# Changing a nanobody against an HPt domain

The target, an HPt domain-containing protein from a Marinilabiliales bacterium: MDRQTKIVDLTYLKSMSEGNDELIKEMIDIFKKQIPEFLTEMNSFYEQGKFESLGALAHKAKSSVYIMGMSDLAAKLKDFELLAKKGEKQETYPNYIKEFEKSCAAAIDELDQLFS

The starting nanobody: QVQLQESGGGLVQAGGSLRLSCAASGNVLGIGAGGWYRQAPGKEREFVAGIFPYATVYADSVKGRFTISRDNAKNTVYLQMNSLKPEDTAVYYCAAISVDTDRIYWGQGTQVTVSS

The two are predicted to dock like this:
Amino acid sequence: MDRQTKIVDLTYLKSMSEGNDELIKEMIDIFKKQIPEFLTEMNSFYEQGKFESLGALAHKAKSSVYIMGMSDLAAKLKDFELLAKKGEKQETYPNYIKEFEKSCAAAIDELDQLFS
Amino acid sequence: QVQLQESGGGLVQAGGSLRLSCAASGNVLGIGAGGWYRQAPGKEREFVAGIFPYATVYADSVKGRFTISRDNAKNTVYLQMNSLKPEDTAVYYCAAISVDTDRIYWGQGTQVTVSS
């Protein structure tokens, strides 16, 4: 099934760029550079117990992955954002961060295959 | 539902500066990325600048002259336009992506006219 191999959907990127391939590639580069920064900050806020800040960061990450058409991950980041802003179910936060990292790595692999 | 309102357009002499504002109202909690576009008479709309978490992107024609920024507390995106040229004359539109409604929203536009 084609859904098993598709993690990203470039519809929003193409709309924002008006089909300009060089701009699309620049936006993809921005996404790739954001992921390590998100992960570093998520882990830092988690370790410091700054859960409201962690929730705000999850909100920003949700926006970034949504632009890439990653609807399933965006939905999980929405759940993470809401939990973290309330400080609830703190034992689940590492799993949310791990899923974010894993899904983004897979998305980057897919993007590299499309634009190599 | 999100509503976008541009302001700050007007008539300016070449070499001058203008600052455009794009204020978002309505259900703004889901807004994660924003951008500016422009359309000159008889031409297709073109991308000018975009703002994402941790990054900004500019069209080559405006790099070094225009600066995009965001005030999250006011839900407002700004475009500072310096060293304006007659070629910058256009209707400027802001756009925003809402992850909560799965839609791109457009403002109604603000006219910028640069006279020589």
């Amino acid at each position: 099934m084609d859904r098993q191999t598709k993690i990203v959907d470039l519809t929003y990127l193409k709309s924002m760029s008006e089909g300009n391939d060089e701009l699309i590639k620049e936006m993809i580069d921005i996404f790739k550079k954001q992921i390590p920064e998100f992960l570093t900050e998520m882990n830092s806020f988690y370790e410091q117990g700054k859960f409201e800040s962690l929730g705000a960061l999850a909100h920003k990450a949700k926006s970034s992955v949504y632009i890439m058409g990653m609807s399933d991950l965006a939905a999980k980041l929405k759940d993470f954002e809401l939990l973290a802003k309330k400080g609830e179910k703190q034992e689940t936060y590492p799993n949310y961060i791990k899923e974010f990292e894993k899904s983004c790595a897979a998305a980057i692999d897919e993007l590299d295959q499309l634009f190599s | 539902q999100v509503q976008l309102q541009e302001s700050g357009g007007g008539l300016v002499q070449a070499g001058g500066s203008l600052r455009l504002s794009c204020a978002a109202s309505g259900n703004v909690l889901g807004i994660g990325a924003g951008g500016w576009y422009r359309q000159a008479p008889g031409k297709e709309r073109e991308f000018v600048a975009g703002i994402f978490p941790y990054a900004t992107v500019y069209a080559d024609s405006v790099k070094g002259r225009f600066t995009i920024s965001r005030d999250n507390a006011k839900n407002t995106v700004y475009l500072q336009m310096n060293s304006l040229k007659p070629e910058d004359t256009a209707v400027y539109y802001c756009a925003a992506i809402s992850v909560d409604t799965d839609r791109i929203y457009w403002g109604q536009g603000t006219q910028v006219t640069v006279s020589s």

The site is mostly helical. On the target, Met16, Leu23, Met27, Ile30 and Ile67 offer hydrophobic surface, Tyr12 and Tyr66 offer aromatic rings, and residues such as Gln34, His59, Lys60 and Glu81 offer polar groups.

Every structure and every effect on binding described here comes from computation, not experiment. Each variant is built on the working design, the best so far, and compared with it. All changes are to the nanobody, which is numbered sequentially rather than by an antibody scheme.

## Gly32 to Asp, Phe52 to Thr, Tyr54 to Arg, Asp102 to Asn

Gly32 grazes the target's Ser63, and Phe52 sits against its Met16, Met27, Ile30 and Ile67. Tyr54 touches target Phe38 and hydrogen-bonds to Glu41, while Asp102 bonds to Tyr12 and Tyr66.

Together, these changes are predicted to weaken binding. The variant has no reliable pose, so no single change can be blamed, and the starting design stays.

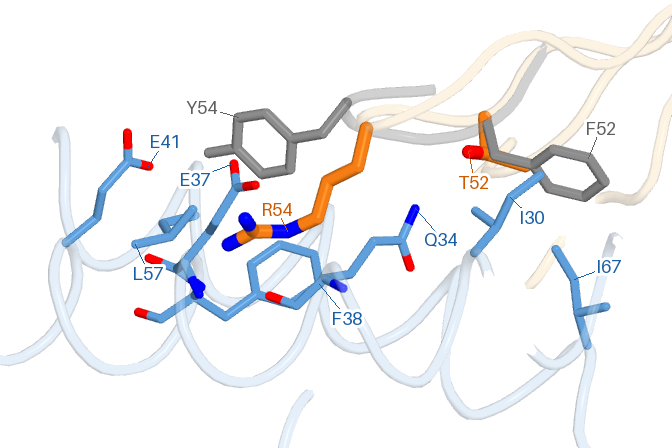
Tyr54 to Arg and Phe52 to Thr, laid onto the earlier pose near Ile30, Phe38 and Glu41, with old side chains gray, new ones orange and target residues blue. These views use one predicted model apiece and draw its polar contacts as dashes; a bond that most other predictions lack is treated as absent in the text.

## Phe52 to Tyr

This change adds a hydroxyl to the CDR2 ring that rests on the target's methionines and isoleucines.

Predicted binding is weaker, and the change is dropped. The pose is uncertain, but a plausible cause is the cost of burying a polar group in a greasy patch.

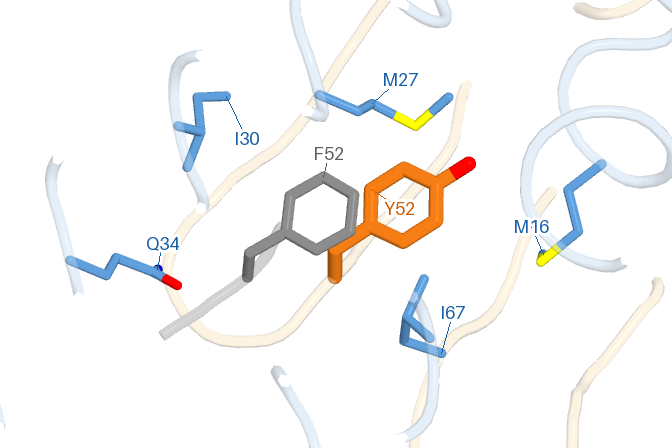
Phe52 to Tyr beside the target's Met16, Met27, Ile30 and Ile67.

## Pro53 to Lys, Tyr54 to Lys, Ala55 to Gly

In CDR2, the backbone of Pro53 bonds to the target's Gln34, Tyr54 meets its Phe38 and Glu41, and Ala55 leans on its Ile30.

This variant is expected to bind less tightly and is set aside. It cannot be placed with confidence. Trading proline and alanine for more flexible residues may loosen the loop, and the new lysines may sit badly near target Lys60.

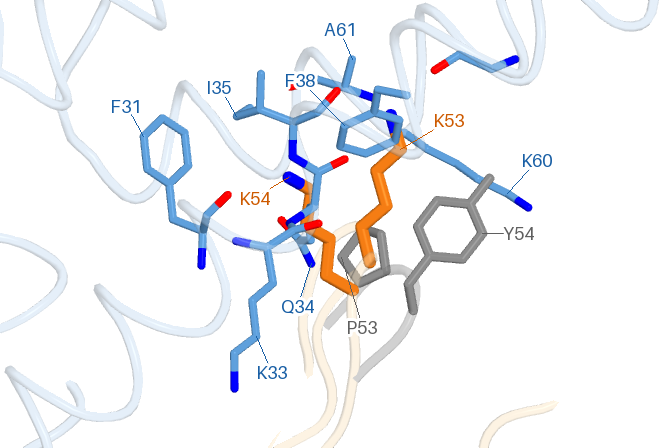
Tyr54 to Lys and Pro53 to Lys, laid onto the earlier pose near the target's Gln34, Phe38 and Lys60.

## Phe52 to Met, Val57 to Trp, Asp102 to Met

Phe52 covers the hydrophobic patch, Val57 touches the target's Glu26 and Ile30, and Asp102 bonds to its two tyrosines.

The modelled variant binds more weakly, so none of this is kept. Tryptophan may be too bulky, but without a trustworthy pose that is a guess.

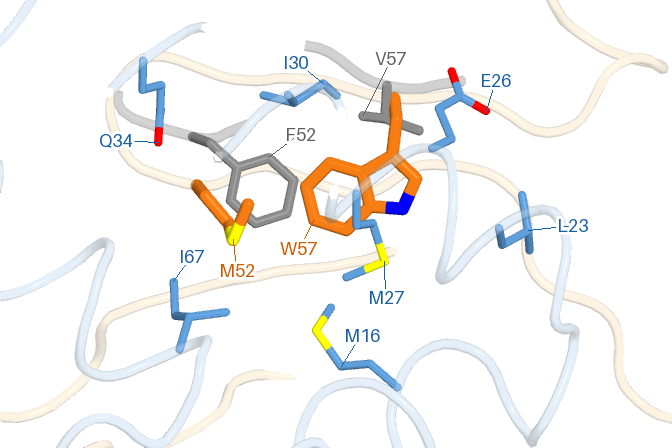
Val57 to Trp and Phe52 to Met near the target's Glu26, Met27 and Ile30.

## Val57 to Thr, Ile97 to Ala, Ser98 to Thr, Asp100 to Tyr

Val57 lies against the target's Glu26 and Ile30. In CDR3, Ile97 contacts target Met16 and Tyr66, Ser98 brushes Tyr66, and Asp100 forms a salt bridge with Lys78.

This form is predicted to grip less tightly and is discarded. Its pose is unresolved, though giving up both hydrophobic surface and a charge pair could explain the result.

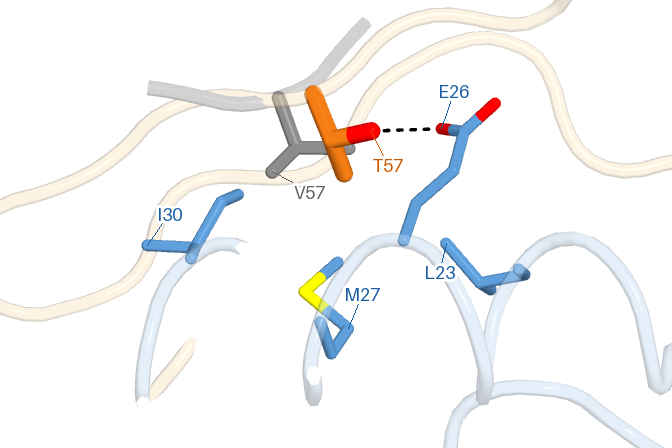
Val57 to Thr beside the target's Leu23, Glu26, Met27 and Ile30.

## Ile31 to Pro, Val99 to Leu, Asp102 to Tyr, Ile104 to Tyr

Ile31 only skims the target's Ser63. Val99 rests on target Lys62, Ser63 and Tyr66, Asp102 bonds to Tyr12 and Tyr66, and Ile104 touches Tyr12.

The computed effect is to weaken binding, and the starting design stands. No dependable pose emerges. The larger side chains may crowd CDR3, or proline may distort CDR1.

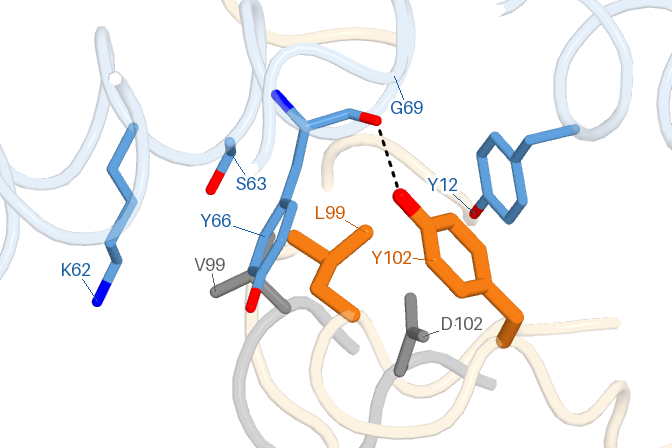
Val99 to Leu and Asp102 to Tyr near the target's Tyr12, Ser63 and Tyr66.

## Leu29 to Tyr, Tyr58 to Leu, Arg103 to Ser

Leu29, in CDR1, holds the target's His59 through a backbone hydrogen bond. Tyr58 has no lasting contact, and Arg103 grazes target Tyr12.

Predicted binding is stronger, and this becomes the working design. Tyr29 keeps the backbone bond, lies against His59 and adds hydrogen bonds to the target's Glu81 and Lys85. The other two positions gain no contacts, so Tyr29 is the likeliest contributor, although it is not isolated here.

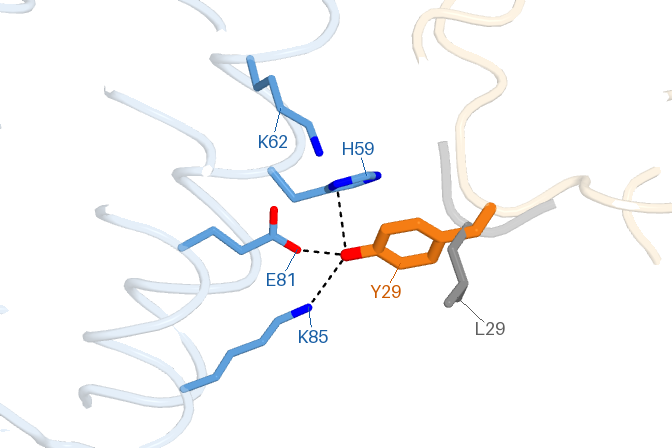
Leu29 to Tyr with the target's His59, Lys62, Glu81 and Lys85.

## Ala55 to Val

Valine adds two methyl groups to a small CDR2 residue that sits on the target's Ile30.

The variant is expected to bind less tightly, so alanine stays. The pose is doubtful, but the loop may lack room for a branched side chain.

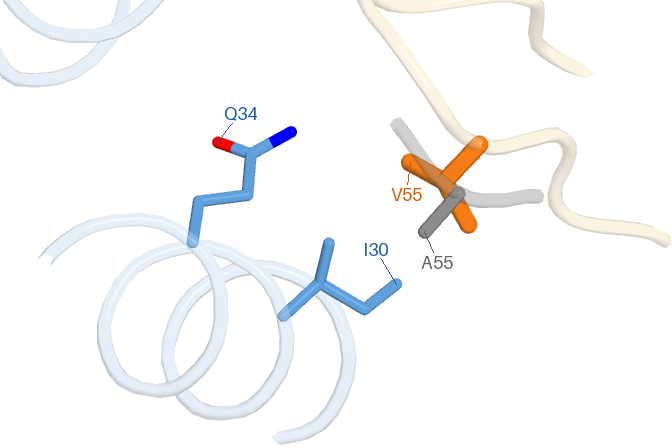
Ala55 to Val beside the target's Ile30 and Gln34.

## Asp102 to Gln

Asp102 hydrogen-bonds to the target's Tyr12 and Tyr66 and also rests against Tyr66.

With glutamine, the nanobody is predicted to bind about as strongly, and the working design is unchanged. Gln102 keeps a backbone bond to Tyr12 and the packing on Tyr66 but loses the side-chain bonds. Those bonds and the negative charge seem to add little on balance.

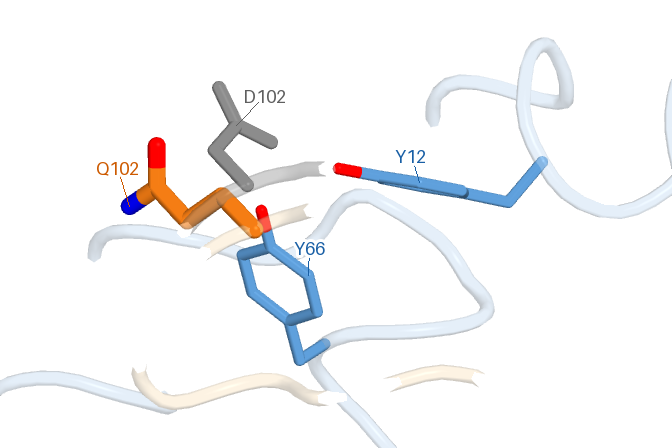
Asp102 to Gln with the target's Tyr12 and Tyr66.

## Ala33 to Val, Tyr54 to Asp, Val99 to Thr

Ala33 touches the target's Met16 and Ile67. Tyr54 lies on target Gln34 and Phe38 and bonds to Glu41, while Val99 contacts Ser63 and Tyr66.

This form grips more tightly in the model, and all three changes are carried forward. Asp54 switches to a salt bridge with target Lys60, which the nanobody's Pro53 now also touches. Val33 keeps both partners, Thr99 keeps Tyr66, and Val57 slips off Ile30. The new charge pair and valine's extra hydrophobic bulk could each help.

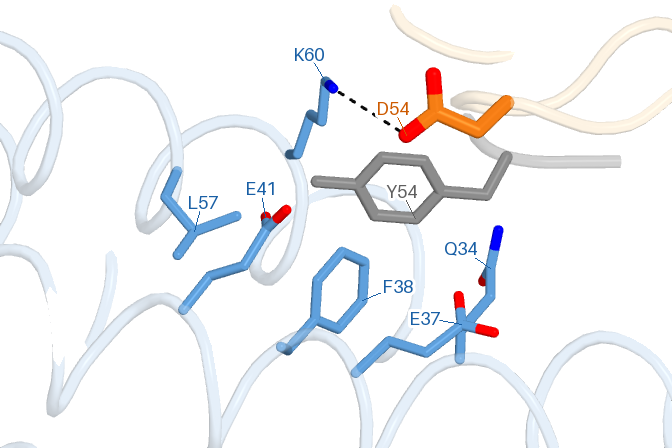
Tyr54 to Asp among the target's Gln34, Phe38, Glu41 and Lys60.

## Ile97 to Lys

Ile97, in CDR3, nestles among the target's Tyr12, Met16 and Tyr66.

What lysine is predicted to do is weaken binding, so isoleucine stays. Lys97 still reaches both tyrosines, but it and Val33 lose target Met16. New contacts from the nanobody's Phe47, Val57 and Thr99 do not compensate. A charge is probably costly in this largely nonpolar spot.

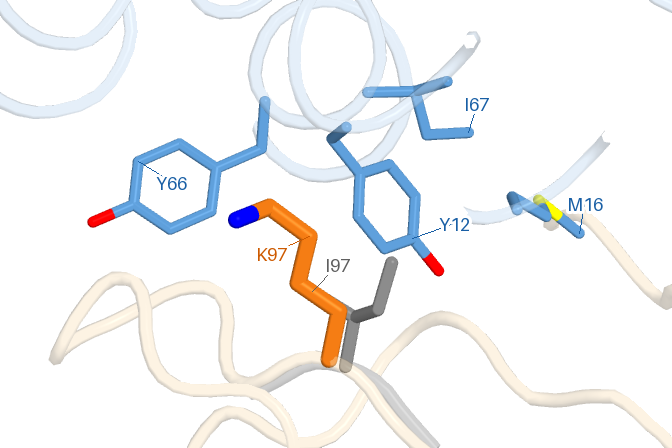
Ile97 to Lys among the target's Tyr12, Met16, Tyr66 and Ile67.

## Val57 to Leu

Val57, in CDR2, now contacts only the target's Glu26.

Computed binding after this change is stronger, and leucine joins the working design. It keeps Glu26 and also reaches target Met27. One extra carbon appears to bridge the gap to the hydrophobic patch.

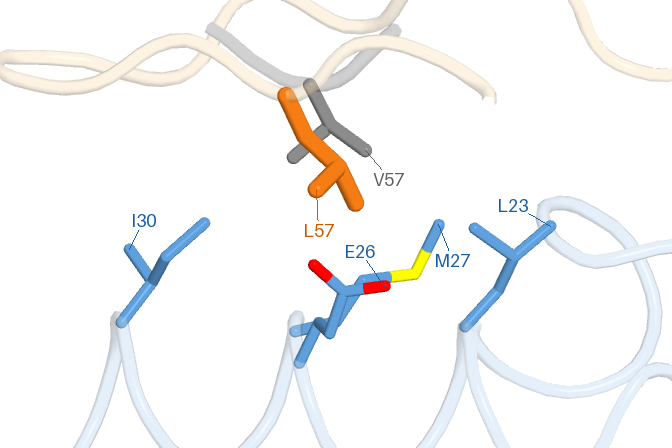
Val57 to Leu beside the target's Leu23, Glu26, Met27 and Ile30.

## Thr99 to Tyr

Thr99 is a compact CDR3 residue resting on the target's Tyr66.

The tyrosine variant is predicted to bind far less tightly and is dropped. Tyr99 makes more contacts, bonding to target His59 and Ser63 and pressing on those residues, Lys62 and Tyr66. But the nanobody's Tyr29 loses its backbone bond to His59, suggesting that the big ring disturbs a more valuable interaction.

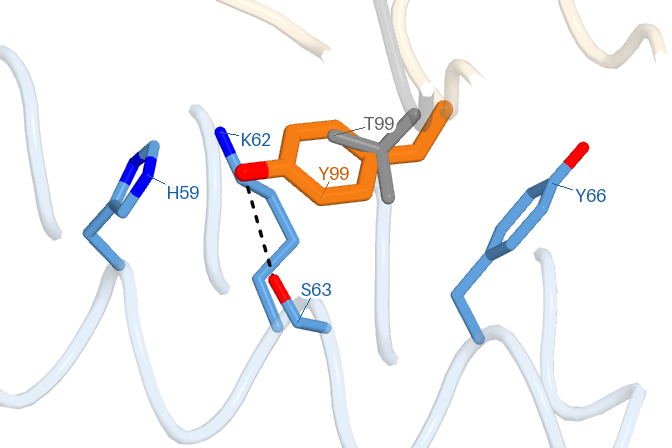
Thr99 to Tyr with the target's His59, Lys62, Ser63 and Tyr66.

## Gly32 to Ala

Gly32, in CDR1, makes only glancing contact with the target's Ser63.

With alanine, modelled binding is about as strong, and glycine stays. The new methyl settles on Ser63, apparently too small a contact to matter.

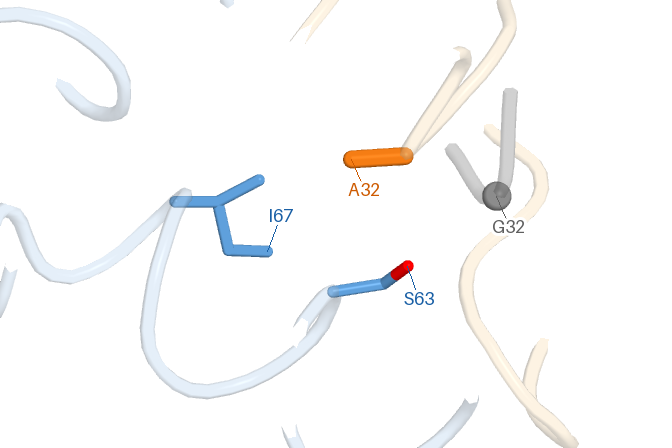
Gly32 to Ala near the target's Ser63 and Ile67.

## Ile104 to Met

Ile104, late in CDR3, leans on the target's Tyr12.

The methionine form is expected to grip more tightly, and it is kept. Met104 contacts target Met16 instead. Its flexible, unbranched chain may fit this surface better, though one swapped contact is a thin explanation.

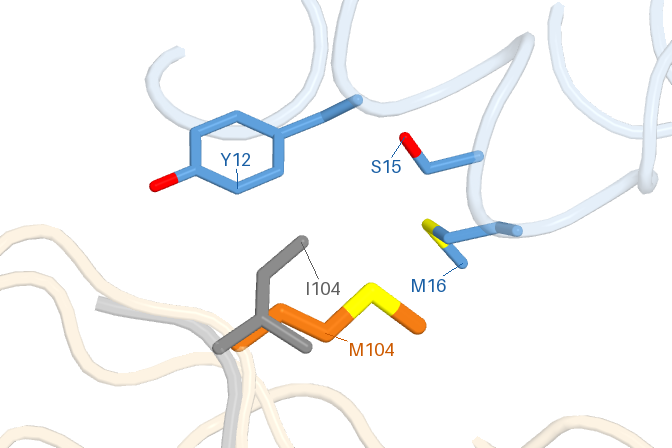
Ile104 to Met near the target's Tyr12, Ser15 and Met16.

## Gly30 to Asp, Gly32 to Ala, Ile97 to Phe, Asp102 to Ser

Both glycines skim the target's Ser63, and Gly30 also its His59. Ile97 contacts target Tyr12, Met16, Tyr66 and Ile67, and Asp102 bonds to both tyrosines.

The predicted effect is to strengthen binding, and all four are adopted. Phe97 meets the same partners with a larger, aromatic surface, and Ser102 bonds to and rests on both tyrosines. Ala32 sits on Ser63, while Asp30 makes little contact.

Elsewhere, Thr99 gains a backbone bond to target Tyr66, and the nanobody's Lys63 pairs with target Glu26, though its Asp60 comes near that same negative charge. Framework residues Arg45 and Phe47 lose contacts. Better filling by Phe97 is plausible, but the credit cannot be divided.

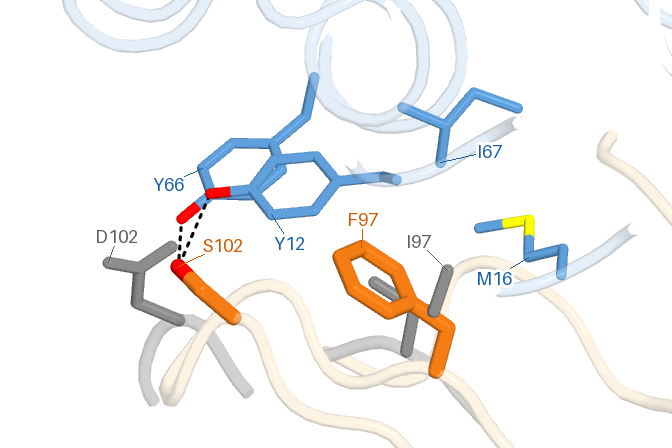
Ile97 to Phe and Asp102 to Ser among the target's Tyr12, Met16, Tyr66 and Ile67.

## Tyr29 to Phe

Tyr29 lies against the target's His59 and hydrogen-bonds to it, Glu81 and Lys85. Phenylalanine lacks only the hydroxyl.

Predicted binding is far weaker, so tyrosine stays. Phe29 holds no stable contact at all, and the distant salt bridge from the nanobody's Lys63 to target Glu26 also goes. The hydroxyl seems to pin this part of CDR1 to the target's polar cluster.

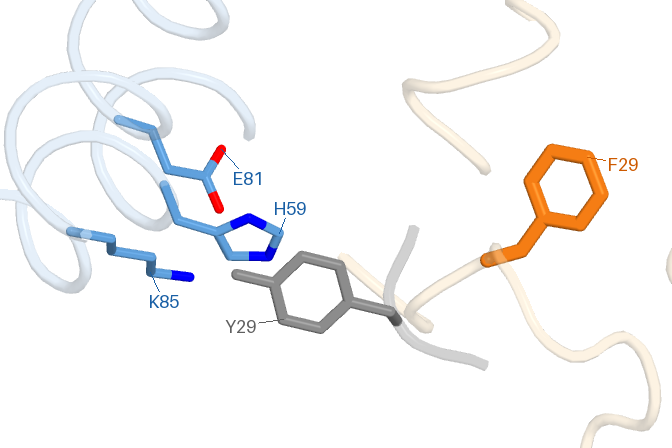
Tyr29 to Phe with the target's His59, Glu81 and Lys85.

## Gly34 to Thr, Phe52 to Ile, Pro53 to Val, Ser103 to Arg

Gly34 and Ser103 make no lasting contact. Phe52 sits on the target's Met27, Ile30 and Ile67, and the backbone of Pro53 bonds to its Gln34.

This variant is predicted to bind more tightly and becomes the working design. Ile52 gives up Ile67, keeps Met27 and Ile30, and takes over the backbone bond to Gln34. Val53 rests on target Lys60, Ser63 and Ser64, and Asp54 no longer sits near the like charge of target Glu41. Thr34 and the restored Arg103 stay off the target, so a reseated CDR2 is the likely, though unproven, cause.

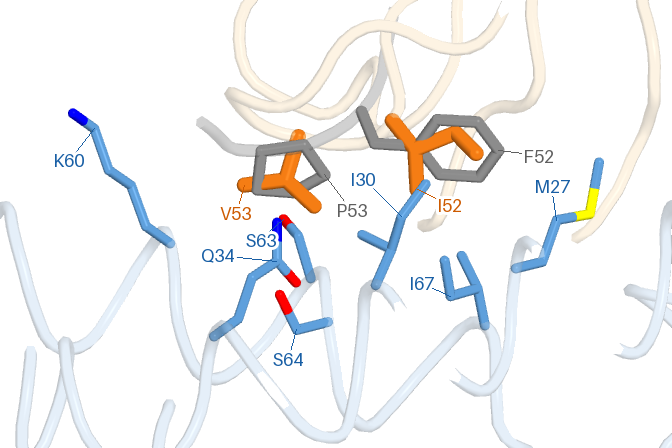
Pro53 to Val and Phe52 to Ile near the target's Met27, Ile30, Gln34 and Lys60.

## What this target wants

That last variant is the best overall, with a confidently modelled interface and far stronger predicted binding than the start.

Its sequence: QVQLQESGGGLVQAGGSLRLSCAASGNVYDIAVTGWYRQAPGKEREFVAGIIVDATLLADSVKGRFTISRDNAKNTVYLQMNSLKPEDTAVYYCAAFSTDTSRMYWGQGTQVTVSS

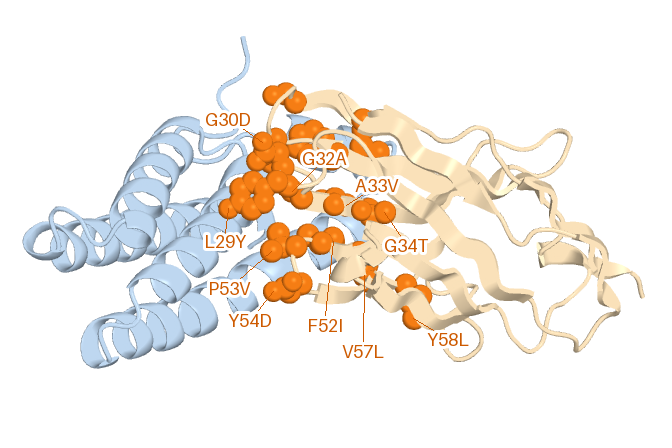
The final complex, with the target pale blue, the nanobody pale orange and side chains that differ from the start as orange spheres.

The predictions most clearly favor tyrosine at nanobody position 29, where its hydroxyl can reach the target's polar cluster of His59, Glu81 and Lys85.

They also favor nonpolar side chains over the target's hydrophobic surface: Val33 and Phe97 on Met16 and Ile67, and Ile52, Ala55 and Leu57 around Ile30. Methionine is preferred to isoleucine at 104, although it has no steady contact in the final model. Among polar residues, Asp54 pairs with target Lys60, and the compact Thr99 and Ser102 suit the target's tyrosines. Of these substitutions, only Leu57 and Met104 were tested alone.

The predictions argue against tyrosine at 52, valine at 55, lysine at 97 and a bulky ring at 99. Above all, they favor preserving the hydrogen bonds of Tyr29, even over a change that adds contacts nearby.